Engineer: A tryptophan on a strand stands out at this site, with phenylalanines, lysines and arginines around it. The target is a protein kinase domain-containing protein from Acetobacteraceae, and the binder is a 67-residue minibinder. What should I know before we swap anything?
Target: MMRIMTASVFKRFPKRCDFESALTAKGYTHNPAGGSGGSIFMHANRDLVWKIADDPATAEFADLLASGWTDPAAPRVFLASPKGMPYSVLAMEKLNPLTFGCNWYTWYMQDYVAMKGSPHTDPYGASAVLNFLRGEAHKRHVNLDVQPQNVMIRRGSPSQIVLFDPFY
Starting binder: MTLKEKAEKIVKEYAKKLNIKEVDDPIEEVEPKRILAQIFKELGIEPTEEIIQYGLEYIKKNPKKLK

Here is the predicted structure of the unmutated complex.
């Protein structure tokens, strides 16, 4: 479990564009398929994904991770910015996309959401972590956004979903 | 063995795999954290922030011993 990124990032890179330029200079490539209002940076030879954003929902999720929240369905983070920073920074494990994401969406909307967090089935084992995140989203004044592109699979654990960027 | 001593032993043993360099760049400091976490996980040790930080502190204090 990883905790709070130190203030040294924001001291050295006070603007988001400076940090993003530094990532590019180190061989990371911007990946527009990140599915959020933030920027996703990947590297061909490093098992790291960086997310850089300035929206409140990403700030709240980064703060949740920085606070030490752990769950099998939580991304493994190596750096997570708390609230109150000029922008949000996450360094996370590289994940695989969920195969058959339409099946997730059907269950999520037609059972989990429709039954207000008490679904008839739980084929992904996600009900408990979704209920936790729903409570956190409420406390943090953000919404829970678990579209198919935000549900990933942990590399090396093909049955383990990981909720990447669940707030909006 | 203390958690600190355990972390230091593992850093010594896996020094070449860690590919440690002197950096003052916060982007490059993340890679040693990731590698340590992977090594601890492969050894069956929970890669908590605490044990990783002990490993990183040892690396910073002993850069020449790890070449």
């Amino acid at each position: 479990m990883m905790r709070i990124m130190t203030a040294s990032v924001f001291k050295r890179f006070p603007k988001r564009c400076d940090f993003e330029s530094a990532l590019t200079a180190k061989g990371y490539t911007h990946n527009p398929a990140g599915g959020s209002g933030g920027s996703i940076f990947m590297h061909a030879n490093r098992d790291l994904v960086w997310k850089i954003a300035d929206d409140p929902a990403t700030a709240e999720f980064a703060d949740l991770l920085a606070s030490g929240w752990t769950d099998p369905a939580a991304p493994r983070v190596f750096l997570a910015s708390p609230k109150g920073m000029p922008y949000s920074v996450l360094a996370m494990e590289k994940l695989n996309p969920l195969t058959f994401g339409c099946n997730w969406y059907t269950w999520y909307m037609q059972d989990y959401v429709a039954m207000k967090g008490s679904p008839h089935t739980d084929p992904y084992g996600a009900s408990a972590v979704l209920n936790f995140l729903r409570g956190e989203a409420h406390k943090r004044h953000v919404n829970l956004d678990v579209q198919p592109q935000n549900v990933m699979i942990r590399r090396g654990s093909p049955s383990q979903i990981v909720l990447f960027d669940p707030f909006y | 063995m203390t958690l600190k001593e355990k972390a230091e032993k593992i850093v010594k043993e896996y020094a070449k795999k860690l590919n440690i360099k002197e950096v003052d760049d916060p982007i490059e400091e993340v890679e040693p954290k990731r590698i340590l976490a992977q090594i601890f996980k492969e050894l069956g040790i929970e890669p908590t922030e605490e044990i990783i930080q002990y490993g990183l502190e040892y690396i910073k204090k002993n850069p020449k011993k790890l070449k």

Analyst: That the structures and the outcomes are all computed: a structure prediction model scores each interface, and no assay has tested any of them. The tryptophan is the target's W50. The starting binder, our first baseline, has no pose the model trusts, so its contacts can't be read.

Engineer: Start with R34Q, on the binder's helix 2. It trades a positive charge for a neutral, polar side chain.

Analyst: It scores below the baseline. Neither version has a dependable pose, so no contact explains the drop. R34 stays.

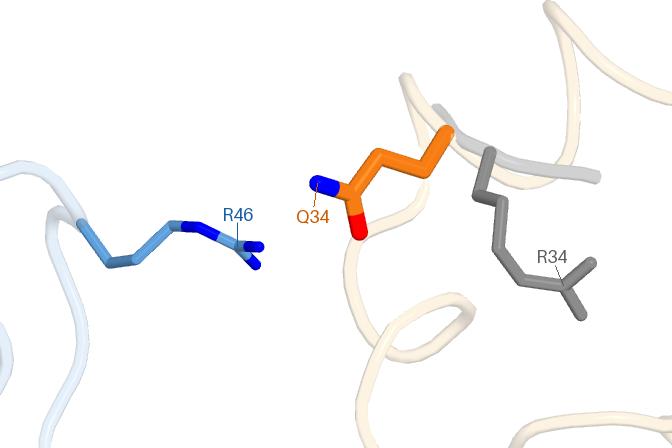
R34Q, with the old side chain in gray, the new one in orange and the target's R46 in blue. Throughout, dashed lines are the polar contacts of just the one model drawn; the text counts only contacts that most of the models share.

Engineer: Next is D25Y, in the loop before helix 2. An acid becomes a large aromatic.

Analyst: This variant also ranks lower. Again there is no trusted placement before or after, so the cause stays open. D25 stays.

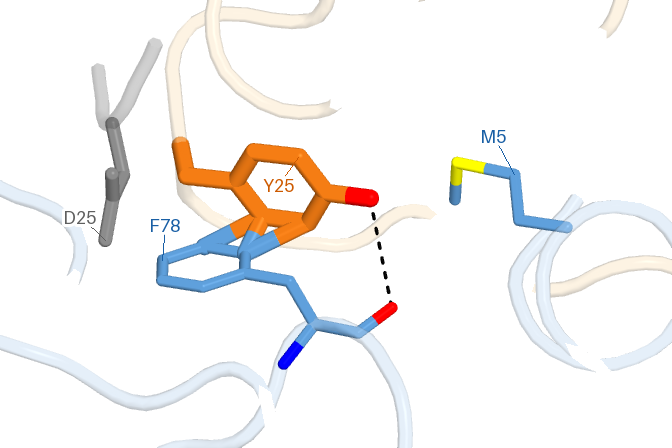
D25Y, drawn with the target's M5 and F78.

Engineer: Now a triple: D24G in that loop, plus E28N and K41L on helix 2.

Analyst: It scores far above the baseline and replaces it. The model now settles on a pose. N28 packs against the target's K26, L41 makes slight contact with the target's R76, and G24 holds no lasting contact. Losing a positive charge near R76 may help, but the three swaps came together, so none can take the credit yet.

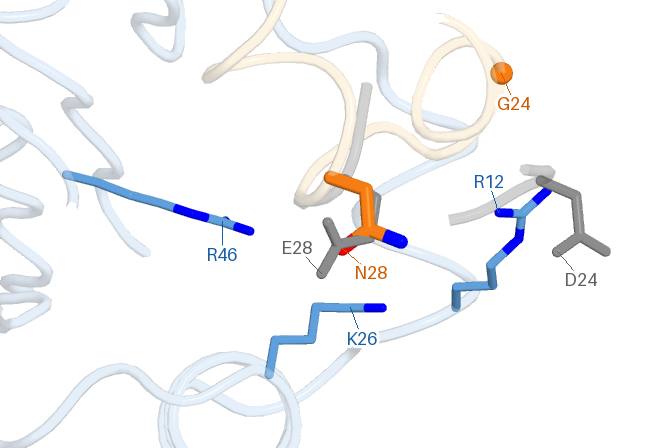
E28N and D24G, beside the target's R12, K26 and R46.

Engineer: From that baseline, P26F + I27V + K33F, all on helix 2.

Analyst: Strongly disfavored by the calculation; the confident pose is gone. In the baseline, P26 packs on the target's V9, and I27 sits among F13, F19, A22, K26 and W50. K33 packs on M2 and its side chain hydrogen-bonds to the backbone of F78. K33F gives up that polar, charged group, but the trio doesn't show which swap does the harm.

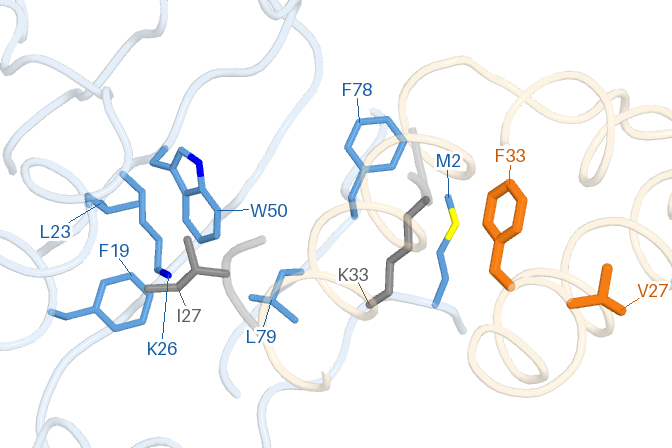
I27V and K33F laid onto the earlier pose, with target residues including F19, W50 and F78.

Engineer: Then take I27V alone. It removes a single methylene.

Analyst: Even so, it ranks far lower, and the pose is lost again. I27 touches that largely greasy group around W50, and valine probably fills it less well. The baseline keeps isoleucine.

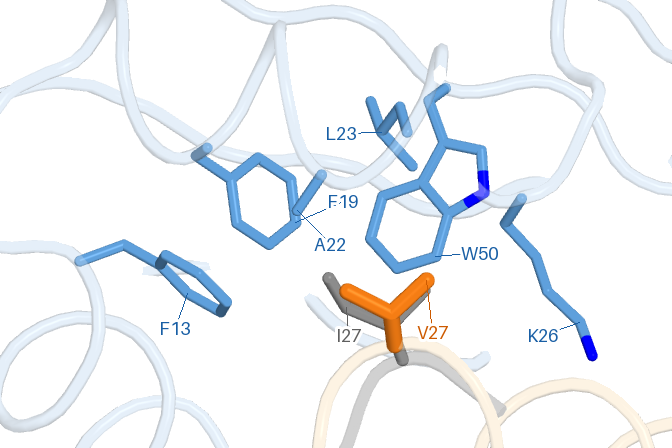
I27V, near the target's F13, F19, K26 and W50.

Engineer: What about going bigger, with I27Y + N28W + E31Y?

Analyst: That is predicted to impair binding badly, with no trusted pose left. Besides I27's contacts, the baseline has N28 against K26 and E31 against the target's R46. E31Y removes a negative charge beside a positive one, a plausible cost, though the three swaps can't be separated here.

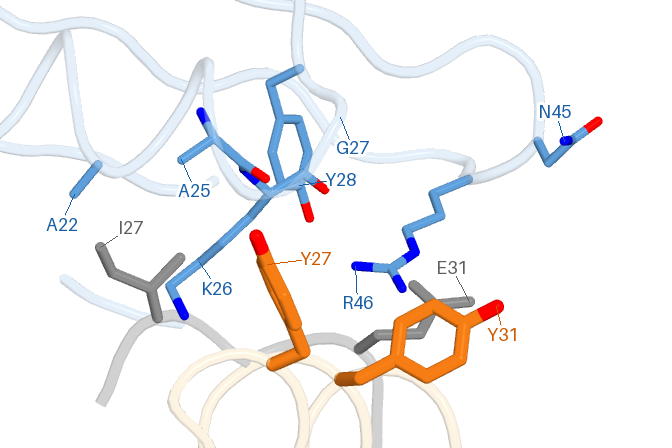
I27Y and E31Y laid onto the earlier pose, with the target's K26, Y28 and R46 among the residues drawn.

Engineer: Three phenylalanines next: V30F + R34F on helix 2 and E49F on helix 3.

Analyst: Far below the baseline, again without a reliable pose. V30 had packed on the target's L48, W50, L79 and A91, R34 on D47, L48 and F78, and E49 on M2. Phenylalanine at 34 can't offer a charge to D47, which may matter, but this variant doesn't isolate it.

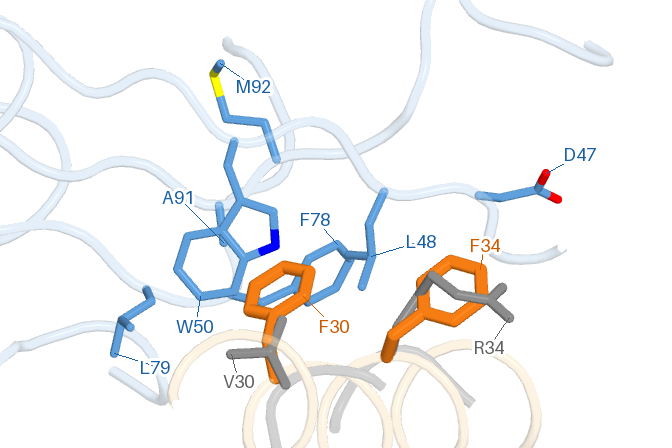
V30F and R34F laid onto the earlier pose, with target residues including D47, L48, W50 and F78.

Engineer: L41K would undo one swap from the successful triple. Does leucine matter by itself?

Analyst: It does, by this prediction: restoring lysine scores far lower and costs the pose. L41 only grazes R76, yet a lysine there would put two positive charges near each other, a likely reason for the loss. So K41L is a needed part of the triple's gain. L41 stays.

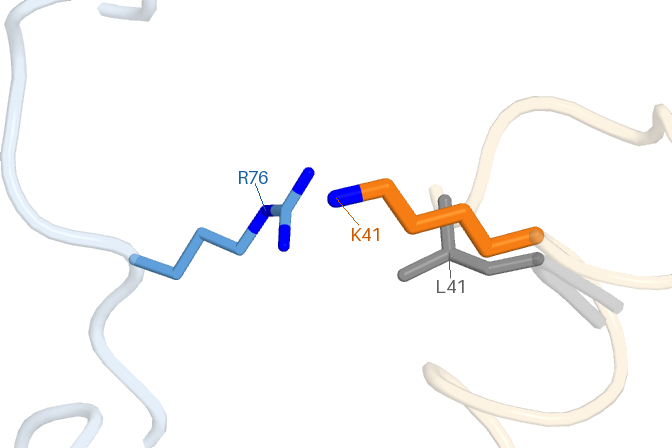
L41K laid onto the earlier pose, with the target's R76.

Engineer: And I27Y by itself?

Analyst: Heavily disfavored, with no dependable pose. Valine is smaller and tyrosine is larger and more polar, and both fail alone, so the space near F19 and W50 seems to suit isoleucine's size closely.

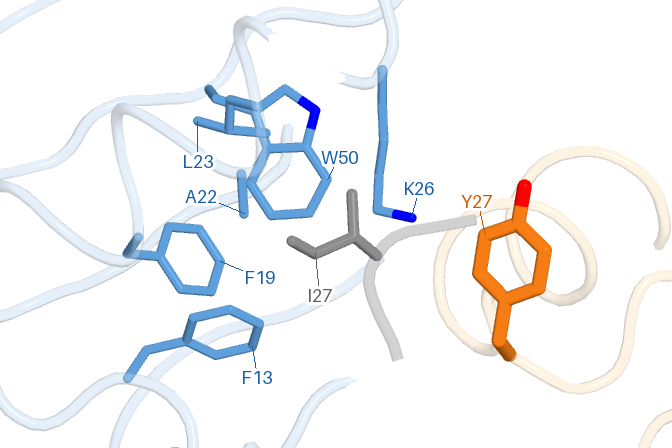
I27Y laid onto the earlier pose, with the target's F13, F19, A22 and W50 among the residues drawn.

Engineer: K17R, on helix 1, keeps the positive charge. Does it change anything?

Analyst: It ranks higher and becomes the baseline. Neither K17 nor R17 holds a lasting target contact. Elsewhere, L41 now packs firmly on R76 and Q53 reaches M2, while D25 loses a salt bridge with K26. Those shifts accompany the gain, but they don't show how residue 17 causes it.

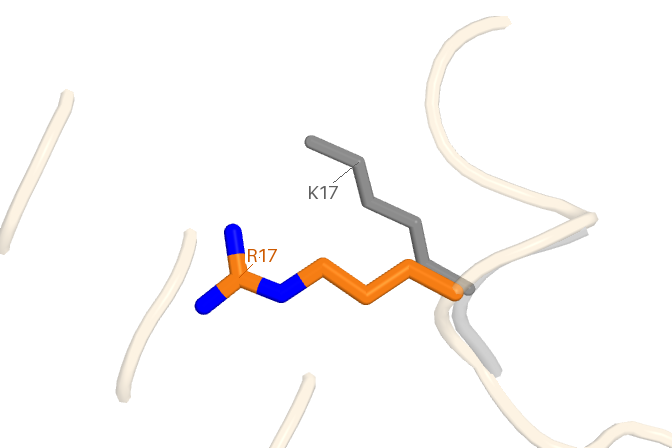
K17R, with no target residue close enough to be drawn.

Engineer: On the new baseline, R34W puts a broad aromatic at position 34.

Analyst: It falls far below the baseline, and the pose goes with it. R34 had packed on D47, L48 and F78. Tryptophan is bulkier and has no charge to set against D47, which may be why.

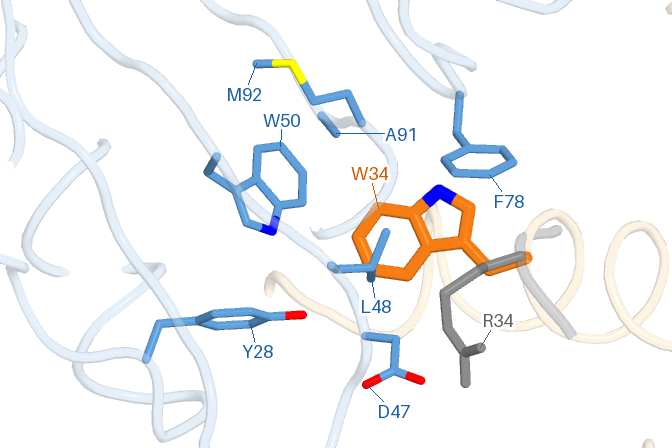
R34W laid onto the earlier pose, with target residues including D47, L48 and F78.

Engineer: Smaller and neutral, then: V30A + R34Q, with I51N on helix 3.

Analyst: This variant scores much lower, with no trusted pose. V30 and R34 had their usual strand and loop contacts, while I51 had no steady one. I51N puts a polar group in place of a greasy one, which might unsettle the binder itself, but the blame can't be assigned from this set.

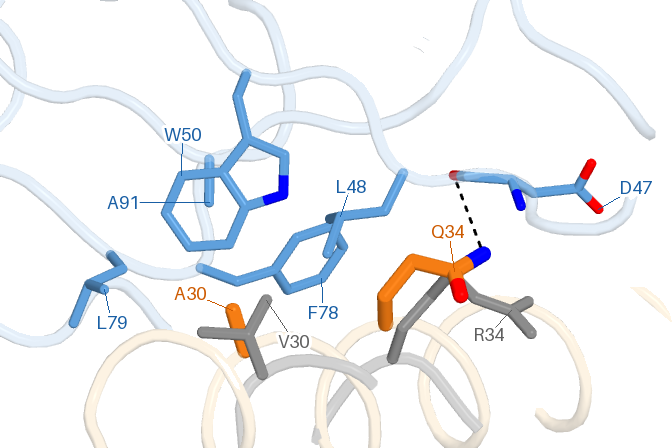
R34Q and V30A, near the target's D47, L48, W50 and F78.

Engineer: R34Q again, this time with E22D in the loop and E29L on helix 2.

Analyst: Predicted to impair binding by a wide margin, and the pose is lost. E22 had a salt bridge with the target's R46, and E29 had no steady contact. Aspartate keeps the charge but is shorter, so it may reach R46 less well. The effects remain tangled.

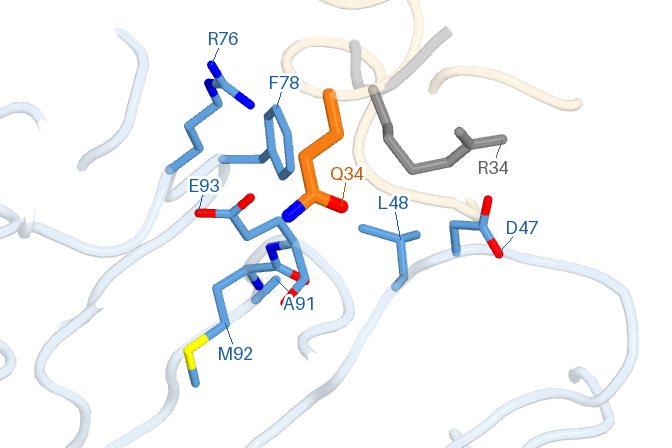
R34Q laid onto the earlier pose, with target residues including D47, L48 and F78.

Engineer: I27V + N28I on helix 2, and L56E on helix 3?

Analyst: Far lower in rank, without a settled pose. I27 had packed on V9, F13, F19 and W50, while N28 and L56 only brushed K26 and M2. I27V was costly alone on the earlier baseline, so it is a likely contributor; the other two can't be judged.

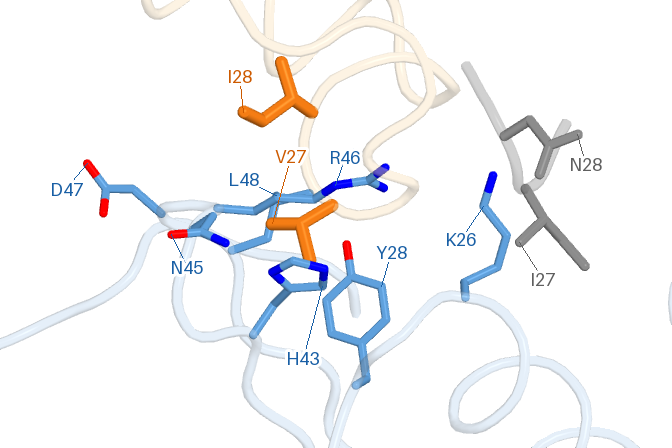
I27V and N28I laid onto the earlier pose, with target residues including K26, Y28 and R46.

Engineer: V30A + R34Q once more, now with P32I, all on helix 2.

Analyst: This one scores far above the baseline and takes its place. A30 keeps only W50 of V30's contacts, Q34 keeps D47, L48 and F78, and I32, like P32, has no steady contact. Nearby, G24's backbone hydrogen-bonds to R12, D25 shifts its salt bridge from R12 to K26, and I27 trades F13 for A22. E31 lets go of R46. Compared with the failed set containing I51N, either losing that swap or adding P32I could make the difference.

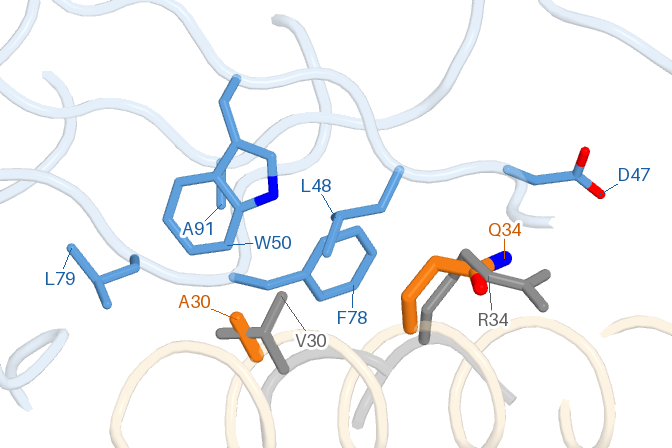
V30A and R34Q, beside the target's D47, L48, W50 and F78.

Engineer: Q34E now, nearly the same size but negatively charged.

Analyst: It ranks below the baseline, which keeps Q34. E34 still packs on D47, L48 and F78, but it brings a negative charge close to D47, and that repulsion is the likely cost. L41 also loses its packing on R76. New contacts from E31 to R46, and from K33 and E49 to the backbones of M2 and R3, don't make up for it.

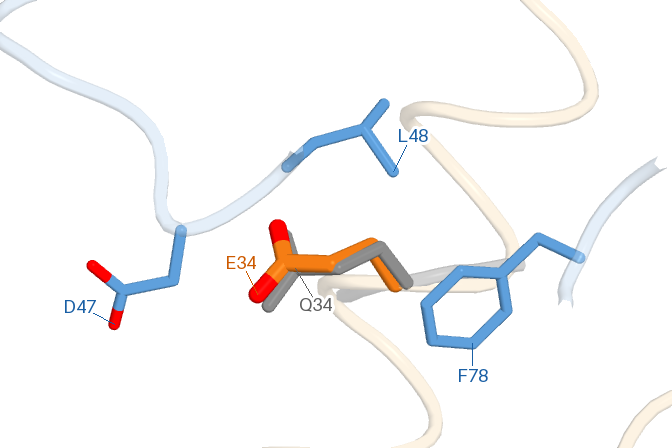
Q34E, with the target's D47, L48 and F78.

Engineer: So which design stands at the end?

Analyst: The one with V30A + P32I + R34Q, built on K17R and the first triple. It scores far above the start, with a confident predicted interface.
Final binder: MTLKEKAEKIVKEYAKRLNIKEVGDPINEAEIKQILAQIFLELGIEPTEEIIQYGLEYIKKNPKKLK

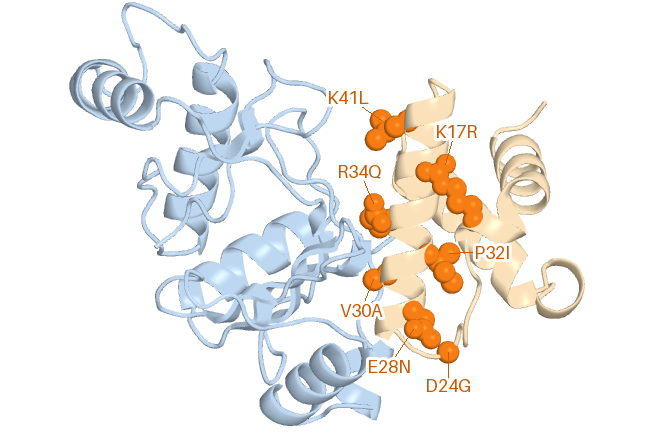
The whole final complex, with the target in pale blue, the binder in pale orange and the side chains that differ from the start as orange spheres.

Engineer: What does this target want from a binder?

Analyst: The predictions favor a helix 2 that sets a snug, greasy side chain among F19, A22, L23 and W50. Isoleucine at 27 does this, and valine and tyrosine each fail alone. Position 41 favors leucine beside R76, where lysine does badly.

Position 34 needs care near D47. Glutamine works in the final design, but it ranked lower alone in the start and sat in two failed sets, so its value seems to depend on its surroundings. Tryptophan and glutamate are both disfavored there. Alanine at 30 is acceptable in the final combination, though its own effect is unknown.

Around the rim, acids suit the target's positive charges: in the final model, E22 pairs with R12 and D25 with K26, while N28 hydrogen-bonds to K26. K33 packs on F78. What to avoid, on these predictions, is resizing residue 27, adding positive charge by R76 or negative charge by D47, and putting a bulky aromatic at 34.